The binder covered a mostly nonpolar patch on a glutaredoxin from Mycobacteriaceae. The patch took in the target's N-terminus, several strands and a glycine-rich turn, and it was bordered by a helix carrying a tryptophan and acidic side chains.

The target sequence: MITAMLYMQPGCIESVSAAAVLAEHRVPFLTQDVRTSEDAAVEVVDWYRTDRPDDVPATPVVVLLGGEVCFGAMQLHAHLSGLGEMTEAVAA

The starting design, an 88-residue minibinder: MSAFIKFLEEEVEELIEEMRELAKKYGSKAIDELANELRSEMREIIDELESEDSEDDEEARKKAMKKFMRKVHRILKKVEKEIKKLLS

In silico complex, binder last:
């Protein structure tokens, strides 16, 4: 099942990095190309205005099924690494 | 599609259970009410999928998933604000 939405621009290093991080953590995701989808571009702006109103909107943005939003590949990597620790703690 | 709906229902129930525990931990009716709101939001998404007879459509599933993620995010942000207020 798809559990993440990746808003991205094809050919952008940051977007490719976010996709790689998702794949590395085995997170199934659906891409939204902001260059070909006006709705996707608007959604990226909306996510920034909600969570990062002082920042200039940019891709990649990753939205997880649990409602968490990561801005950029580095934040995504940190978040998924933290979930690994949380999952282990719950299982223990 | 019925697998898709079951998947979303299971995710919502898990989230609601966690929210109920938080409401008990902090003694907050507001968090309980947010859990009720999340359940209501999910029912709206499922009803829309079923009433339009589009539950087998990939585009309809994508739209429902986007709605779900946005609504969950909004509700969890409200829970976060409530907890911060209670701890301040």
């Amino acid at each position: 099942m798809i559990t993440a939405m990746l808003y991205m621009q094809p050919g952008c290093i940051e977007s490719v990095s976010a996709a790689a991080v998702l794949a590395e953590h085995r997170v199934p995701f659906l891409t939204q190309d902001v260059r070909t989808s006006e709705d996707a571009a608007v959604e990226v702006v909306d996510w920034y205005r909600t969570d990062r109103p002082d920042d200039v909107p940019a891709t990649p943005v990753v939205v997880l099924l649990g409602g968490e939003v990561c801005f950029g590949a580095m934040q995504l990597h940190a978040h998924l690494s933290g979930l690994g620790e949380m999952t282990e703690a719950v299982a223990a | 599609m019925s697998a898709f709906i079951k998947f979303l229902e299971e995710e919502v129930e898990e989230l609601i259970e966690e929210m109920r525990e938080l409401a008990k931990k902090y003694g907050s009716k507001a968090i309980d009410e947010l859990a009720n709101e999340l359940r209501s939001e999910m029912r709206e998404i499922i009803d829309e999928l079923e009433s339009e007879d589009s539950e087998d459509d990939e585009e309809a599933r994508k739209k429902a998933m986007k709605k779900f993620m946005r609504k969950v995010h909004r509700i969890l942000k409200k829970v976060e604000k409530e907890i911060k207020k209670l701890l301040s």

All structures and outcomes here were computed predictions, with no experiment behind them.

At the start, the binder's third helix made most of the contacts. Its M69 lay against target A4, M5, V63, L64 and L65, flanked by polar interactions from binder K66 and H73. The first helix added F7 and E11, both touching target L65. Each new design made one substitution in the working design, meaning the best one up to that point.

With M69T, the binder's predicted affinity for the target fell. Methionine had reached across the strands in the middle of the patch, whereas the threonine design could not be placed reliably on the target. A polar hydroxyl was probably a poor match for that greasy surface. M69 stayed.

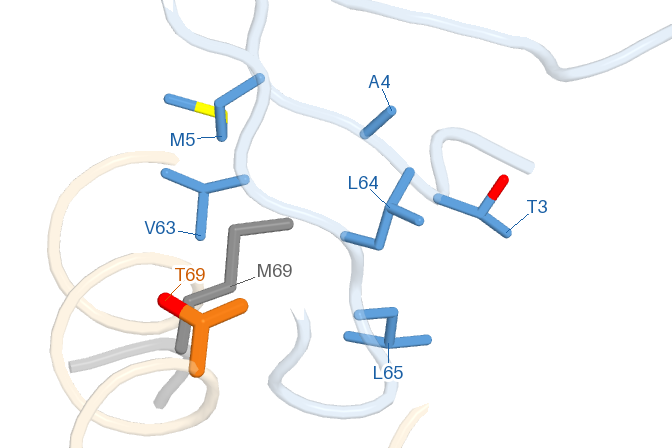
Binder M69T beside target A4, M5 and V63 to L65, with the old side chain in gray, the new one in orange and target residues in blue. Only one of the repeated predictions is pictured each time, with dashes for its possible hydrogen bonds; some don't hold up in repeat predictions, and the text doesn't count them.

Next came F4L, whose modelled binding was weaker than that of the working design. F4, near the start of the binder's first helix, had only grazed target M1, yet leucine left the binding arrangement uncertain. So slight a contact did not explain the loss, and the phenylalanine was kept.

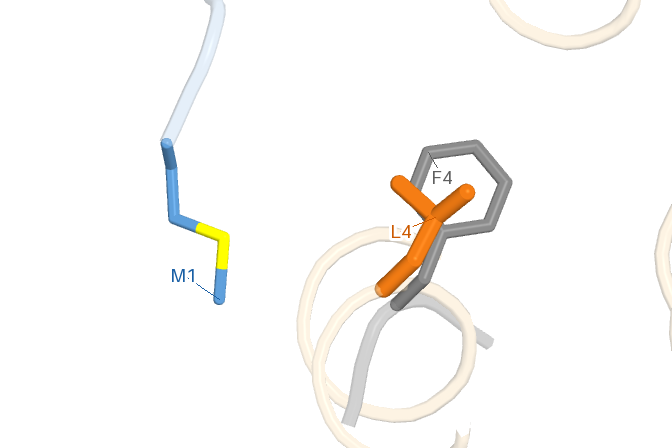
Binder F4L next to target M1.

When I5E was assessed, it underperformed the working design in the prediction. I5, also in the first helix, had no consistent contact with the target, and the glutamate design gave no dependable picture of the complex. Putting a charge in place of a hydrophobic side chain may have disturbed the binder's own packing. The substitution was dropped.

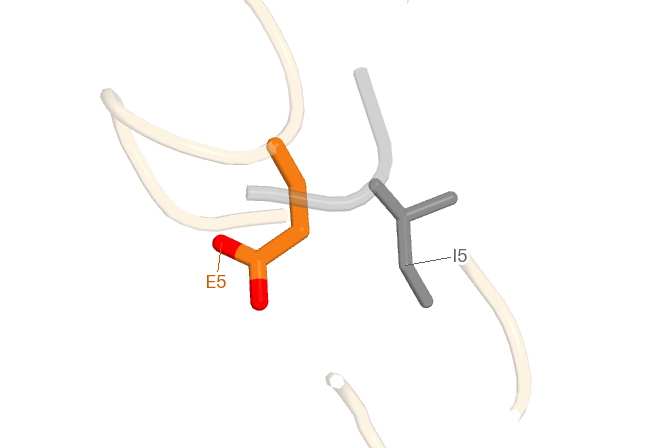
Binder I5E, with no target residue near enough to be drawn.

The M19R variant was predicted to bind the target better. Methionine at this first-helix position had made no lasting contact, while arginine just reached G66 in the target's turn. Elsewhere, binder K66 lost its contact with target M5. These small changes hardly accounted for the gain, although a long polar side chain plausibly suited the exposed backbone of a glycine. M19R entered the working design.

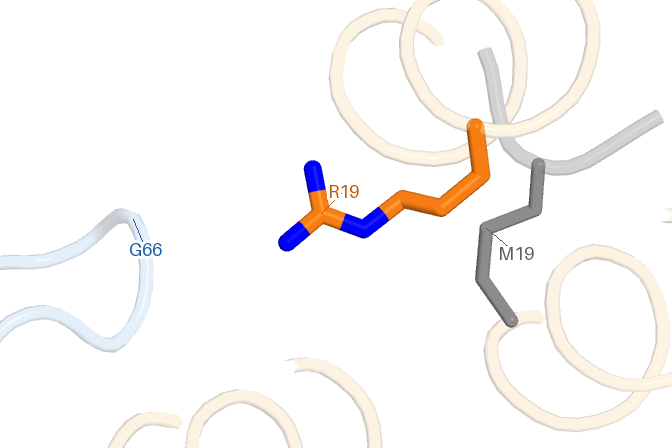
Binder M19R near target G66.

Once the binder carried H73P, its computed affinity dropped. From the third helix, histidine had rested against target W47, G67 and V69 and formed hydrogen bonds to D51 and the G67 backbone. Proline touched target V63 and L65 instead, and the binder shifted, losing the hydrogen bond between its K66 and target Q32. Proline could not replace the histidine's polar contacts and probably strained the helix too, so H73 remained.

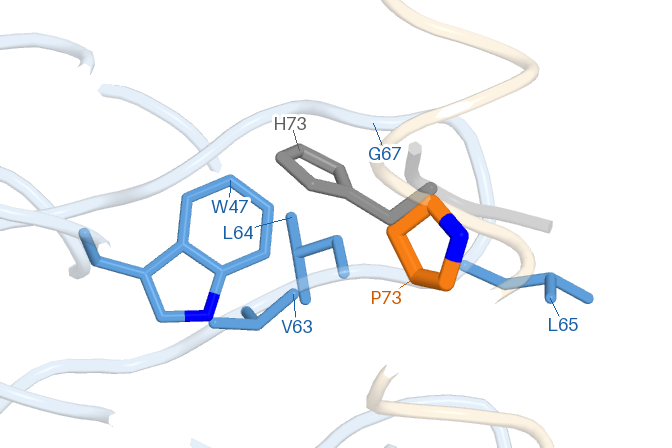
Binder H73P, with the old binder laid onto the new pose, among target W47, V63, L64, L65 and G67.

For L76R, predicted binding was stronger than that of the working design. Leucine, further along the third helix, had leaned on target G67 and E68. Arginine kept the E68 contact, formed a salt bridge with it and donated a hydrogen bond to the backbone of target G66. An acid beside an exposed backbone seemed to suit a positive, hydrogen-bonding partner. The working design now held M19R+L76R.

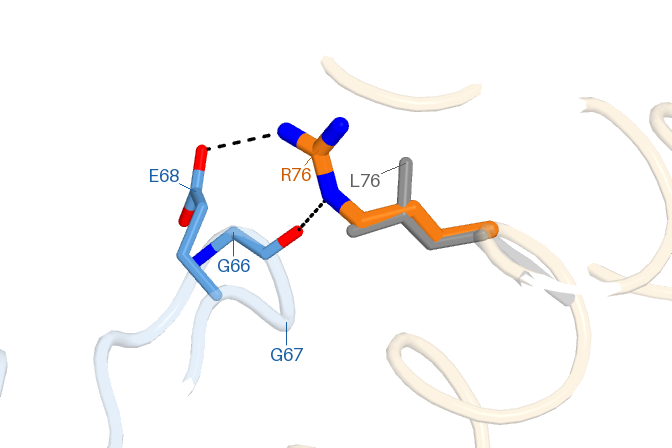
Binder L76R alongside target G66, G67 and E68.

On assessment, M69R fell short of the working design in predicted binding. Arginine still touched target M5 and V63 and found a hydrogen bond to the T3 backbone, but gave up methionine's contacts with A4, L64 and L65. The binder moved, gaining some contacts along its first helix while its F7 and E11 came away from target L65. The likely cost was a charge in the nonpolar center of the interface, and the substitution was discarded.

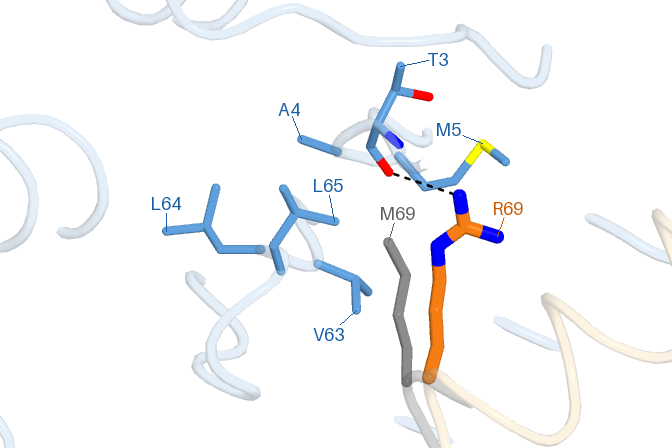
Binder M69R with target T3 to M5 and V63 to L65.

The M69S variant was expected to bind worse. Serine only brushed target W47, V63, L64, L65 and G67, where methionine had packed closely against the strands. A new contact between binder M65 and target I2 evidently did not compensate. Either the lost bulk or the added hydroxyl could have been responsible, and the working design was unchanged.

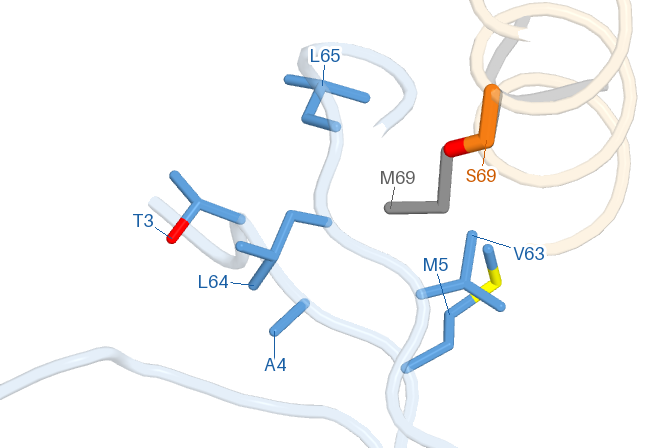
Binder M69S facing target A4, M5, V63, L64 and L65.

With M69A in place, predicted affinity held about steady. Like serine, alanine made only glancing contacts across the patch, and binder M65 again picked up target I2. Lost bulk alone therefore seemed an unlikely reason for the earlier results. Threonine, arginine and serine had all brought polar groups to this spot, while alanine and methionine were both nonpolar. With no clear gain, the working design kept M69.

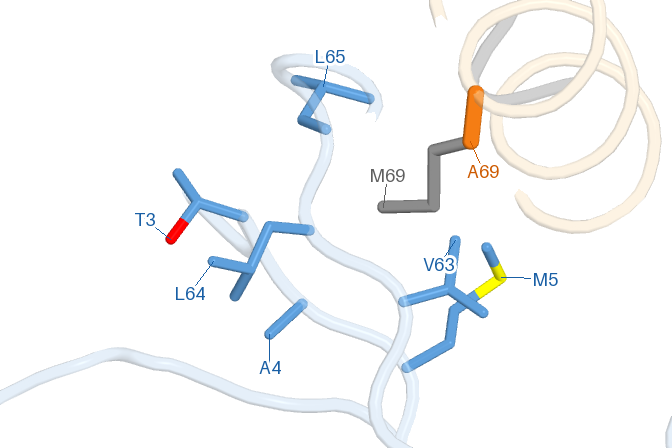
Binder M69A opposite target T3 to M5 and V63 to L65.

In the case of V72P, modelled binding was far weaker than that of the working design. Valine had sat against target G66 and G67. Proline retained only G66, which binder L15 now touched as well. That modest change did not explain so large a drop. More likely, proline's missing backbone hydrogen bond disrupted the third helix between M69 and H73. The design was set aside.

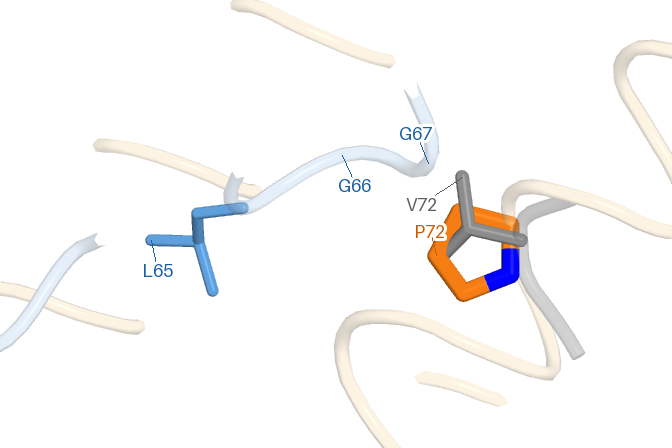
Binder V72P beside target L65, G66 and G67.

Assessed next, R76K performed much like the working design in the prediction. Lysine lay against target G67 and E68 without arginine's salt bridge or its hydrogen bond to the G66 backbone. Keeping a positive charge near the target's acid may have been enough in this setting. Arginine stayed.

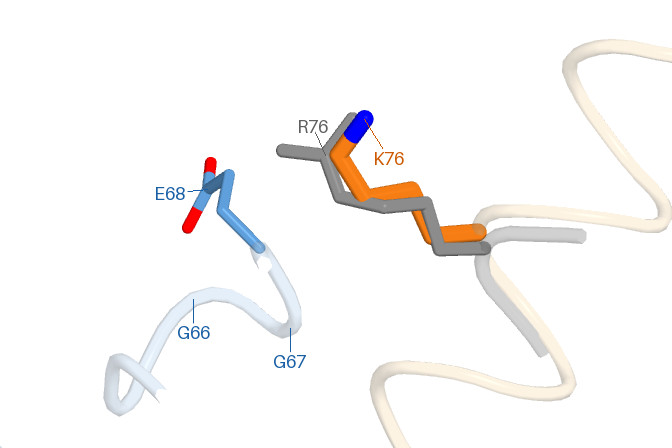
Binder R76K next to target G66, G67 and E68.

The V72A variant bound the target better in the computation. Alanine kept the contact with target G66 and gave up G67, while binder L15 gained a contact with target G66 and binder M65 with target I2. Alanine favors helices more than valine, which branches right beside the backbone, and removing that branch may also have let the binder settle around the turn. The working design became M19R+V72A+L76R.

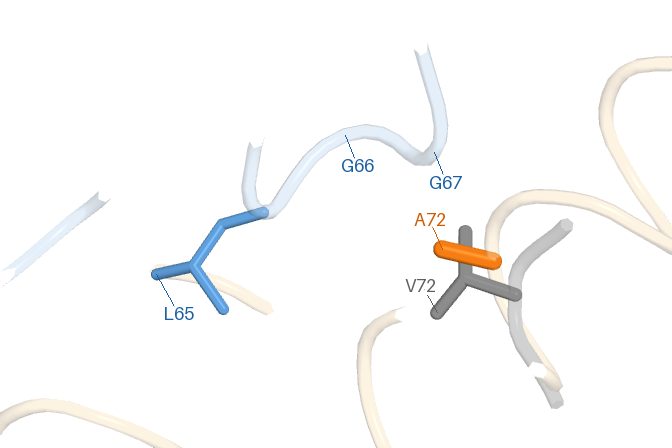
Binder V72A facing target L65, G66 and G67.

When the binder carried A72N, its expected affinity stayed about level. Where alanine had simply touched target G66, asparagine hydrogen-bonded to the backbone of L65 and G66 and contacted G67. Binder R19 also gained a hydrogen bond to the target's G66 backbone. The new bonds may only have repaid the cost of burying a polar group and of asparagine's weaker preference for helices. A72 was retained.

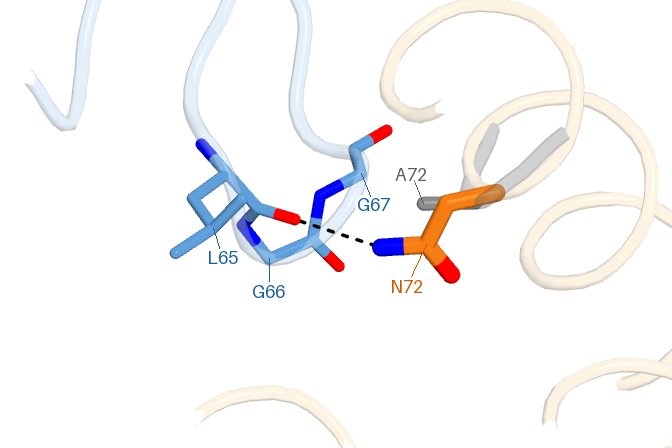
Binder A72N near target L65, G66 and G67.

Then came H73K, with predicted binding far weaker than that of the working design. Lysine preserved the contacts with target W47, G67 and V69, and made a salt bridge with D51 and a hydrogen bond to T50. However, histidine's hydrogen bond to the G67 backbone was gone, and binder F7 lost target L65. A flexible, charged chain was probably a poor substitute for a flat ring that could bridge two polar partners beside a tryptophan. H73 was kept.

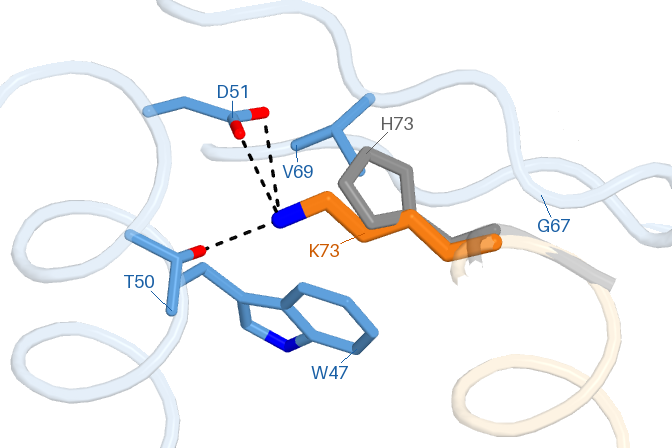
Binder H73K among target W47, T50, D51, G67 and V69.

Assessed again, now alongside A72, R76K underperformed the working design in modelled binding. By this stage arginine had a different set of partners: besides its salt bridge with target E68, it touched M86 and hydrogen-bonded to the G84 backbone. Lysine merely rested against E68. The same substitution apparently cost more because arginine now reached further across the target, and R76 remained.

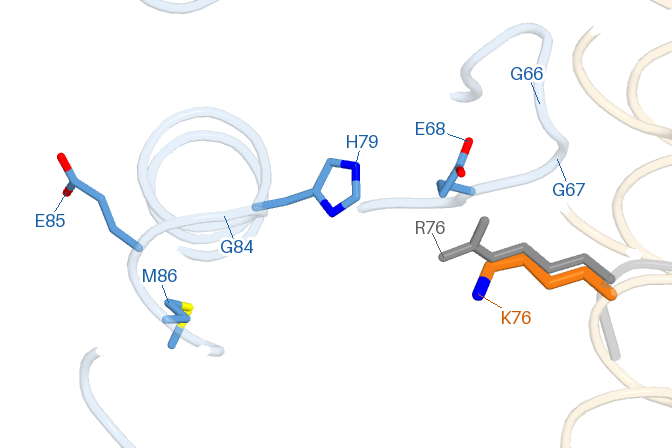
Binder R76K with target G66 to E68, H79 and G84 to M86.

The F7D variant was predicted to bind better. Phenylalanine in the first helix had touched target M1, T3 and L65, and aspartate kept only M1. Its neighbors gained contacts, however, with binder L8 reaching target M1 and binder E11 reaching M1 and T3. Removing the bulky ring may have let the target's N-terminus lie closer along the helix, though the effects of size and charge could not be separated. F7D was carried forward.

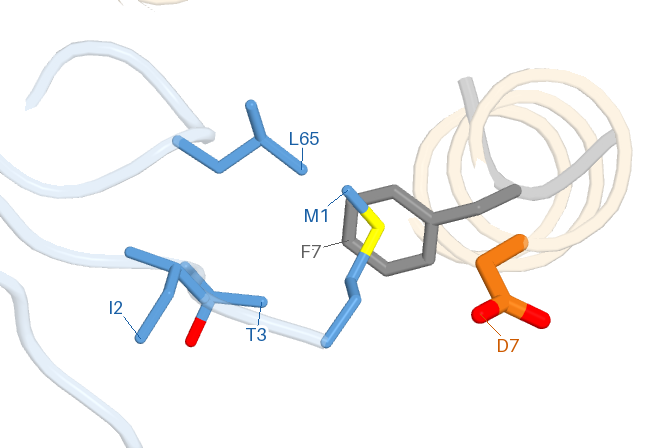
Binder F7D beside target M1, I2, T3 and L65.

The best design overall was F7D+M19R+V72A+L76R. Its predicted binding was far better than that of the starting design, and its interface was modelled with confidence.

Its sequence: MSAFIKDLEEEVEELIEERRELAKKYGSKAIDELANELRSEMREIIDELESEDSEDDEEARKKAMKKFMRKAHRIRKKVEKEIKKLLS

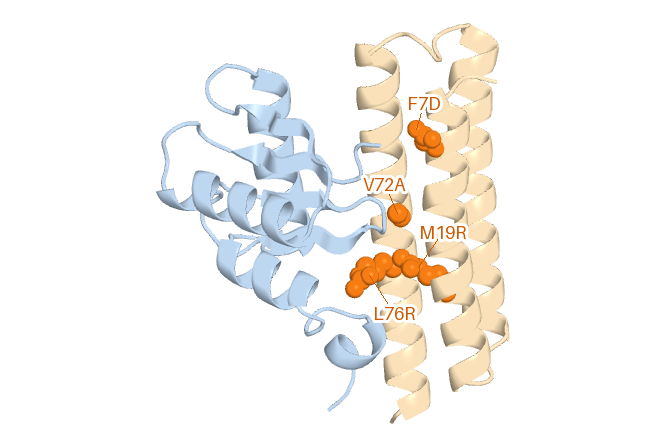
The whole final complex, with the target in pale blue, the binder in pale orange and the side chains of F7D+M19R+V72A+L76R as orange spheres.

Taken together, the predictions favored a binder whose third helix presented a nonpolar center with well-placed polar groups around it. Binder position 69, over the target's strands, accepted methionine or alanine and fared worse with each polar replacement. Position 72, against the glycine turn, did best with alanine or asparagine. Position 73 favored histidine, lying against target W47 and linking D51 to the G67 backbone. Position 76 favored arginine paired with target E68, and lysine matched it only in the earlier setting, before the arginine reached target G84 and M86. On the other flank, binder K66 bonded to target Q32 and E43, although it was never varied.

In the binder's first helix, the predictions favored keeping F4 and I5, with aspartate at position 7 by the target's N-terminus and arginine at position 19 within reach of the target's G66 backbone. In the final complex, binder L22, Y26, V79, E80 and I83 together also covered target M86, T87 and V90, contacts that no substitution tested. The changes to avoid were proline in the third helix, a hydroxyl or charge at position 69, and lysine in place of the histidine at position 73, even when it offered a new salt bridge.